Fitting a nanobody to an archaeal SCP2 domain protein

The surface this nanobody covered was a mostly hydrophobic stretch of helix, with an arginine at one end and a proline-rich loop alongside. It belonged to an SCP2 domain-containing protein from a Euryarchaeota archaeon. All the structures and outcomes here were computed, and none was measured in a laboratory.

Target sequence: MPVINYEVSAIDARKFTKMGEAIRNVQINHNSTVSNIVETSSDKVDVEWRFTVNYSGVGLIKIEGHILFQGDAVSISKQWASEHKMPDEMAGEIHRAVMNNCIPQAVLLARDLRIPPPIPMPQINIKGSVKKDEKAGYGVEFA

Starting nanobody: EVQLVESGGGLVQAGGSLRLSCVASGIIVSEHLMAWYRQPPGNERDWVATIYLDVIFYADSVKGRFTVSRDNAKNTLYLQMNSLEPEDTATYYCWDFPDQIWGQGTLVTVSS

Structure prediction before any mutation:
Amino acid sequence: MPVINYEVSAIDARKFTKMGEAIRNVQINHNSTVSNIVETSSDKVDVEWRFTVNYSGVGLIKIEGHILFQGDAVSISKQWASEHKMPDEMAGEIHRAVMNNCIPQAVLLARDLRIPPPIPMPQINIKGSVKKDEKAGYGVEFA
Amino acid sequence: EVQLVESGGGLVQAGGSLRLSCVASGIIVSEHLMAWYRQPPGNERDWVATIYLDVIFYADSVKGRFTVSRDNAKNTLYLQMNSLEPEDTATYYCWDFPDQIWGQGTLVTVSS
Repeated sequence: MPVINYEVSAIDARKFTKMGEAIRNVQINHNSTVSNIVETSSDKVDVEWRFTVNYSGVGLIKIEGHILFQGDAVSISKQWASEHKMPDEMAGEIHRAVMNNCIPQAVLLARDLRIPPPIPMPQINIKGSVKKDEKAGYGVEFA
Repeated sequence: EVQLVESGGGLVQAGGSLRLSCVASGIIVSEHLMAWYRQPPGNERDWVATIYLDVIFYADSVKGRFTVSRDNAKNTLYLQMNSLEPEDTATYYCWDFPDQIWGQGTLVTVSS
């Protein structure tokens, strides 16, 4: 598996509503981005990522960290430095790892803040009238 | 291969109770984020409840009437539904994260 290690470096979770205030019809969107990629050896890179859940005016969950990714480090680092891109398969692996680890953590944080759980909604896709972002984090941002 | 199989649906009178089961294979229910959803006839799938570790969330419409639980020895997720109302009529689905696999669903019909 190309993702060798996953570490969280920061968690920031906030609720903006007053104590006892009802939370109704809140829009929940989650997203993941990659901010930096650095070669650590010939066959490993360090990927700095951020996962965010936005509760439209009600709250915010942000988790940041690093993934150690196994691959052709020279080629990956060169592509990142010149194009701010990574191979599509790598991007998919990074997004999956971030979502798989961060969604459950965000559920625990949501419980502590008493805000709705940031569960990925069913594939809305074409028929959903509910405001959902089925593609949350699917387009990994290269920043 | 991950599979989720729901059962326990049926026809029940308003005010009655049913217990739905979701038997999982290919995952360990106690280690995954699990959820129940329902799809009323002609409508979109609605969230019902989520369980992860010792954390449980319920939709407002079912809070106090429905209870989620697990049996780890049987790798099974349960939904105990009490005080059923005609509005609870739906096909009920089990779902897991991170695989995001759905079961086939089990139909619950609540007659007045």

Numbering runs sequentially along each chain, without an antibody scheme. Each design was made from, and compared with, the best one so far, called the incumbent.

1. The first design changed binder Leu33 to Thr and Phe57 to Val. Leu33, in CDR1, had touched target Val107 and Ile119, while Phe57, in CDR2, had covered target Val107, Ala110, Arg111 and Pro117. Predicted affinity decreased sharply, and the starting nanobody remained the incumbent. No reliable binding arrangement emerged. Both replacements removed hydrophobic surface, a plausible cause, though their effects could not be separated.

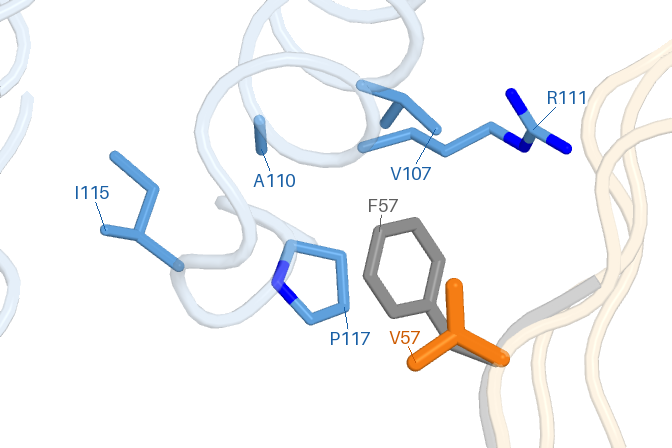
Phe57 to Val, overlaid on the incumbent's pose, with the old side chain gray, the new one orange, and target Val107, Ala110, Arg111, Ile115 and Pro117 blue. The close-ups each come from a single predicted structure, whose polar contacts are dashed; only those that persist from model to model count as bonds in the text.

2. Changing binder Phe57 to Asn put a small amide where the ring had bridged the target's helix and loop. This was predicted to weaken binding and was dropped. Its contacts were uncertain, but asparagine may have offered too little in exchange for the ring.

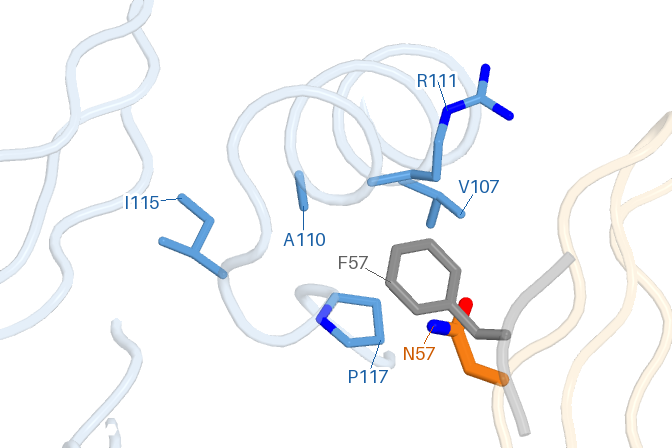
Phe57 to Asn beside target Val107, Ala110, Arg111 and Pro117.

3. In CDR3, binder Trp95 had rested against target Ile119 and Pro120. Trp95 to Tyr gave a poorer predicted binder, so tryptophan stayed. The nanobody could not be placed with confidence; perhaps the smaller ring covered the loop less well.

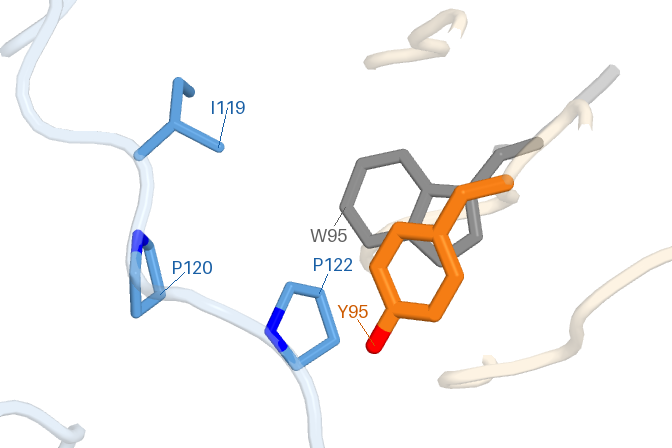
Trp95 to Tyr with target Ile119, Pro120 and Pro122.

4. Two CDR2 replacements came together, Tyr52 to Val and Val55 to Tyr. The tyrosine had met target Pro104 and Leu108, and the valine target Leu108 and Arg111. The design was expected to be a weaker binder and was discarded. Its geometry was unresolved, but the swap suggested that it mattered where along the helix the bulk sat.

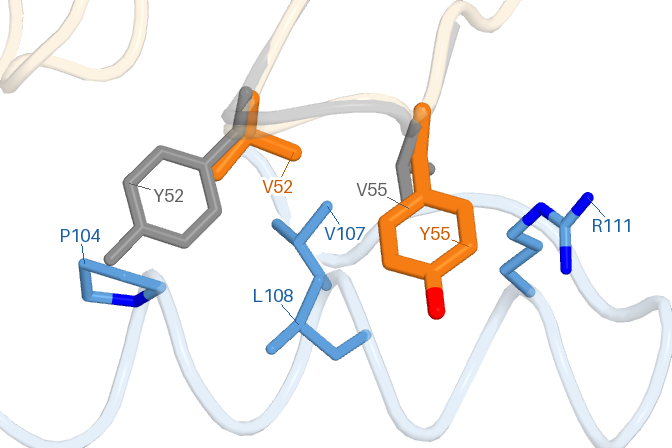
Tyr52 to Val and Val55 to Tyr, overlaid on the incumbent's pose, with target Pro104, Val107, Leu108 and Arg111.

5. Binder Val55 to Met lengthened the side chain next to target Leu108 and Arg111. It was predicted to diminish binding greatly, and valine was retained. No dependable pose was found. A long, flexible chain may have fitted badly in a space suited to a short, branched one.

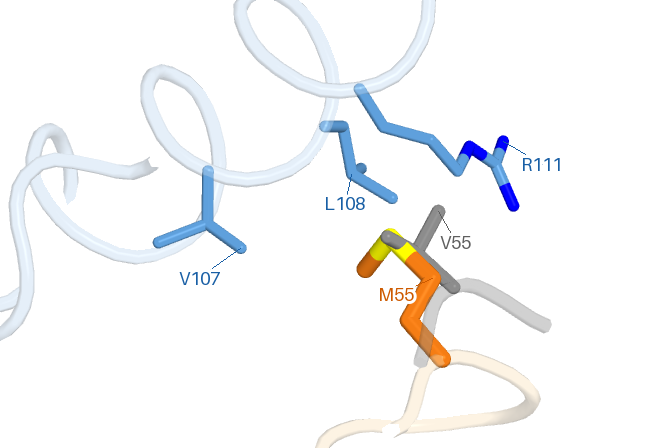
Val55 to Met near target Val107, Leu108 and Arg111.

6. This design combined binder Leu33 to Ile with Phe97 to Leu. Leu33 had touched target Val107 and Ile119, and Phe97, in CDR3, had nestled among target Met99, Asn100, Ile103, Pro104 and Pro120. Predicted affinity decreased, and neither was kept. The new contacts could not be trusted, but either the altered branching or the missing ring could have loosened the fit.

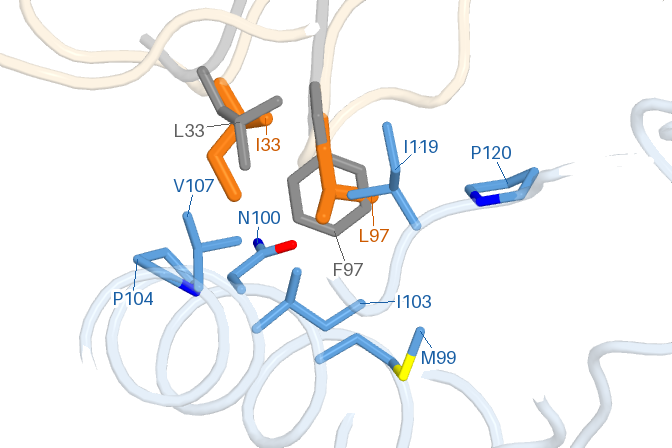
Leu33 to Ile and Phe97 to Leu amid target Met99, Ile103, Val107, Ile119 and Pro120.

7. Binder Leu33 to Phe added a ring beside target Val107 and Ile119, while Tyr52 to Leu removed one from target Pro104 and Leu108. The result was a far poorer predicted binder, and the incumbent stood. Without a credible pose, crowding at one site and lost coverage at the other remained guesses.

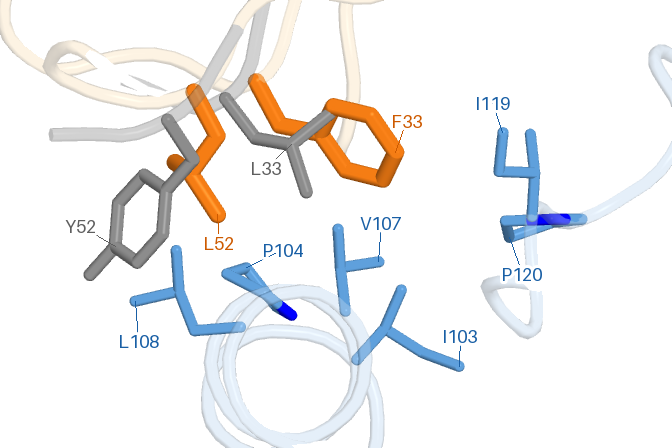
Leu33 to Phe and Tyr52 to Leu with target Pro104, Val107, Leu108 and Ile119.

8. Binder Phe57 to Val and Phe97 to Asn replaced rings at opposite ends of the site, near target Arg111 and Met99 respectively. The pair was predicted to weaken binding severely and was set aside. The nanobody's placement became uncertain, possibly because so much nonpolar surface went at once.

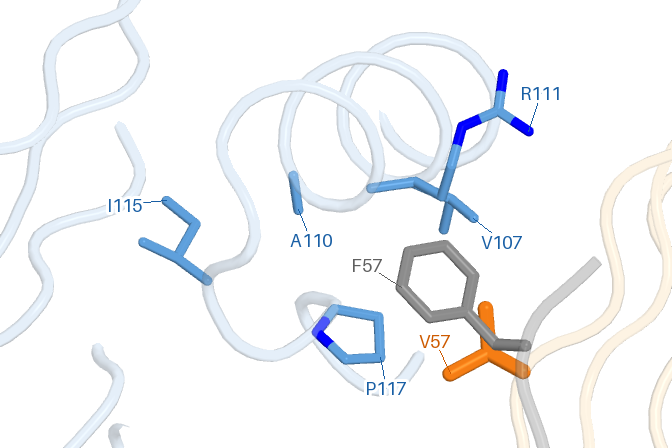
Phe57 to Val with target Val107, Ala110, Arg111 and Pro117.

9. Next came binder Tyr52 to Val and Phe97 to Ile, whose original rings had both touched target Pro104. Predicted affinity decreased steeply, leaving the incumbent in place. No clear interface was modelled. The branched side chains may have lacked the reach of the rings.

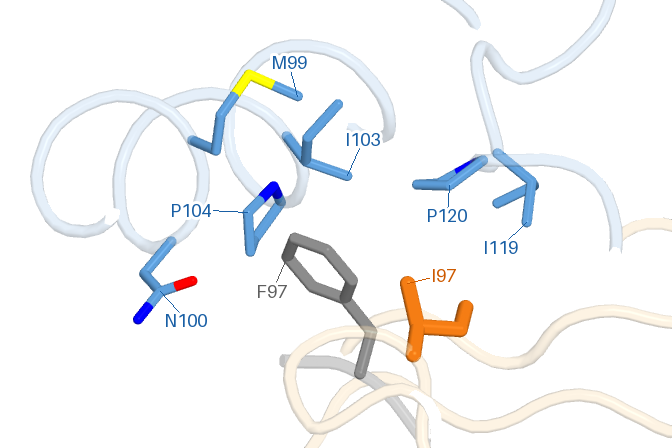
Phe97 to Ile, overlaid on the incumbent's pose, among target Met99, Asn100, Ile103, Pro104 and Pro120.

10. Binder Phe97 to Ile was then made alone, where the ring had spanned the target helix and Pro120. This was expected to be a weaker binder and was not kept. Isoleucine reached only Pro120. Binder Leu33 picked up target Ile103, and binder Trp95 lost target Ile119. Losing the ring's hold on the helix was the likely cost.

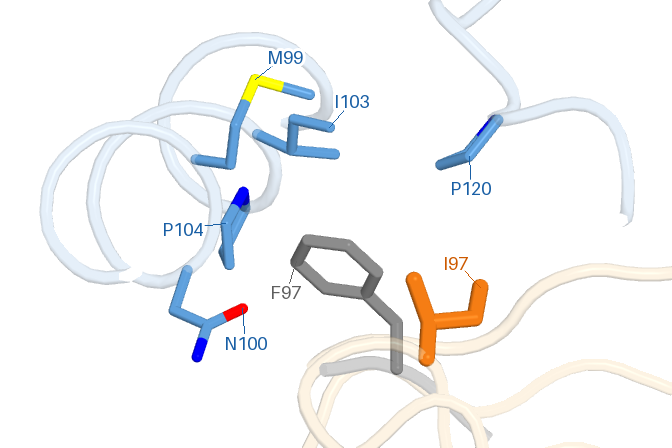
Phe97 to Ile with target Met99, Asn100, Ile103, Pro104 and Pro120.

11. Binder Phe97 to Tyr added a hydroxyl to that same ring between helix and loop. Predicted affinity was essentially unchanged, so phenylalanine stayed. Tyrosine preserved the ring's contacts and hydrogen-bonded to the backbone of target Met99, while binder Trp95 lost target Ile119. The new bond may only have repaid the cost of stripping water from the hydroxyl.

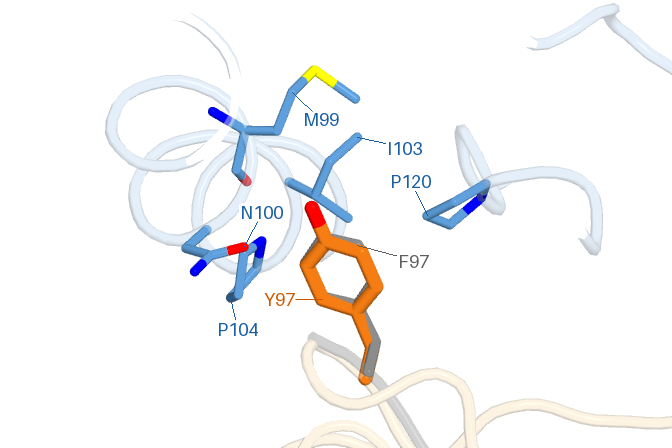
Phe97 to Tyr with target Met99, Asn100, Ile103, Pro104 and Pro120.

12. Binder Pro98, in CDR3, had leaned on target Asn100. Pro98 to Ala was predicted to strengthen binding, and this design became the incumbent. Alanine only grazed Asn100. Binder Leu33 gained target Pro104, while binder Thr50 and Trp95 lost target Ile119. These contacts did not explain the gain, though removing proline frees the backbone and may have let CDR3 settle.

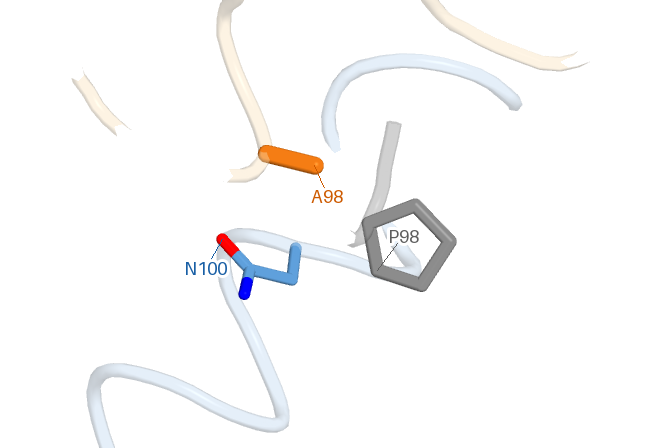
Pro98 to Ala beside target Asn100.

13. Binder Phe57 to Glu was paired with Ile101 to Ala in CDR3. The ring had covered target Val107, Ala110, Arg111 and Pro117, whereas Ile101 had made no lasting contact. Together they were predicted to boost binding, and both were carried forward. The nanobody shifted, with Glu57 lying against target Pro117 and Ile119 and Ala101 still lacking a steady partner. Binder Thr50 regained target Ile119, binder Trp95 reached target Met121, binder Val55 traded target Leu108 for Val107, and binder Leu33 left target Pro104. The repositioning may have supplied the benefit, but neither replacement could be credited alone.

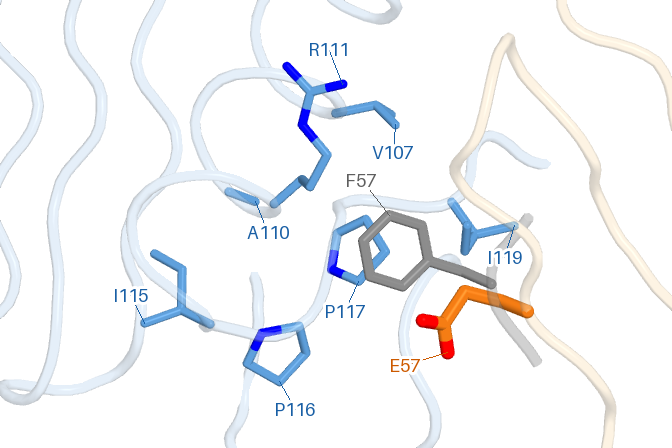
Phe57 to Glu with target Val107, Arg111, Pro117 and Ile119.

14. Binder Asp54 to Leu replaced a CDR2 residue that formed a salt bridge with target Arg111 in the incumbent. The design was a much poorer predicted binder, so aspartate stayed. Leucine scarcely reached the arginine, although binder Leu33 regained target Pro104. Losing the charge pair was the most likely reason.

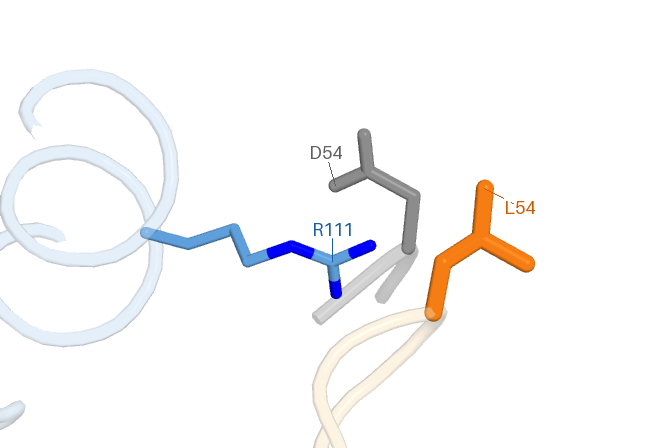
Asp54 to Leu beside target Arg111.

15. Binder Leu53 to Arg altered a CDR2 contact with target Leu108, and Ala101 to Ile restored the original residue at a position with no steady target contact. Predicted affinity held about level, and neither was adopted. Arginine still touched Leu108, probably through its hydrocarbon stem, and Ile101 found no regular partner. Unless the effects cancelled, both positions were tolerant.

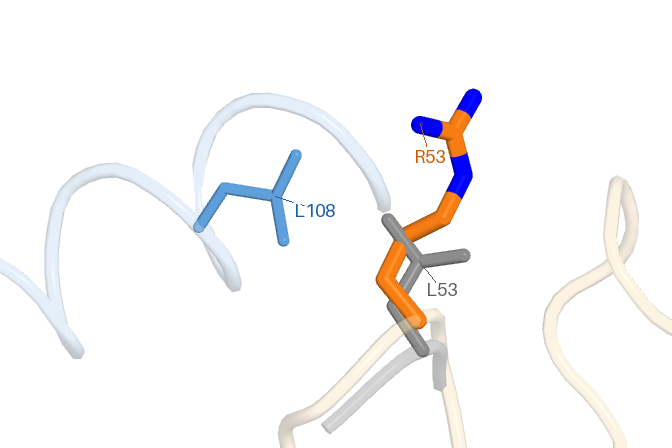
Leu53 to Arg beside target Leu108.

16. Binder Glu57 to Val came with Phe97 to Trp. Glutamate had touched target Pro117 and Ile119, and phenylalanine target Met99, Asn100, Ile103, Pro104 and Pro120. The combination was predicted to diminish binding and was dropped. Valine kept the loop contacts, but tryptophan lost Asn100 and Pro104. The larger ring may have fitted less well, though valine could have contributed.

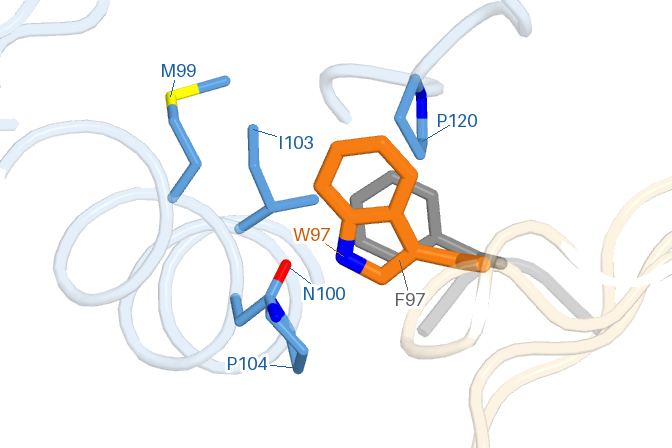
Phe97 to Trp with target Met99, Asn100, Ile103, Pro104 and Pro120.

The best overall was design 13, carrying Phe57 to Glu, Pro98 to Ala and Ile101 to Ala. It was expected to be a far stronger binder than the start, and its interface was modelled with moderate confidence.

Final nanobody: EVQLVESGGGLVQAGGSLRLSCVASGIIVSEHLMAWYRQPPGNERDWVATIYLDVIEYADSVKGRFTVSRDNAKNTLYLQMNSLEPEDTATYYCWDFADQAWGQGTLVTVSS

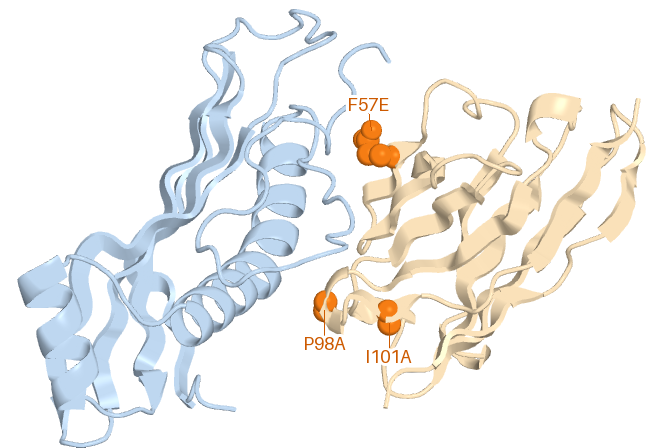
The final complex, with the target pale blue, the binder pale orange and the side chains that differ from the start as orange spheres.

Against this target, the predictions favored a broad hydrophobic face with a charged anchor. Binder position 97 did best with phenylalanine or tyrosine, spanning the helix and target Pro120, and position 54 with an aspartate paired to target Arg111. Binder Tyr52, Leu53 and a compact Val55 covered the helix between them. Binder Leu33 and Trp95 held the loop, helped by the untested framework residues Tyr37, Trp47, Thr50 and Trp102. Alanine was preferred to proline at binder position 98, and its backbone hydrogen-bonded to target Asn100 in the final complex. Glutamate suited position 57, at least alongside Ala98 and Ala101.

The single replacements to avoid, by these predictions, were leucine at binder position 54, methionine at 55, asparagine at 57, tyrosine at 95 and isoleucine at 97. Changes at 33 and 52 also fared poorly, but were only tried in pairs. Even on this largely nonpolar surface, shape and a well-placed charge appeared to matter more than added hydrophobicity.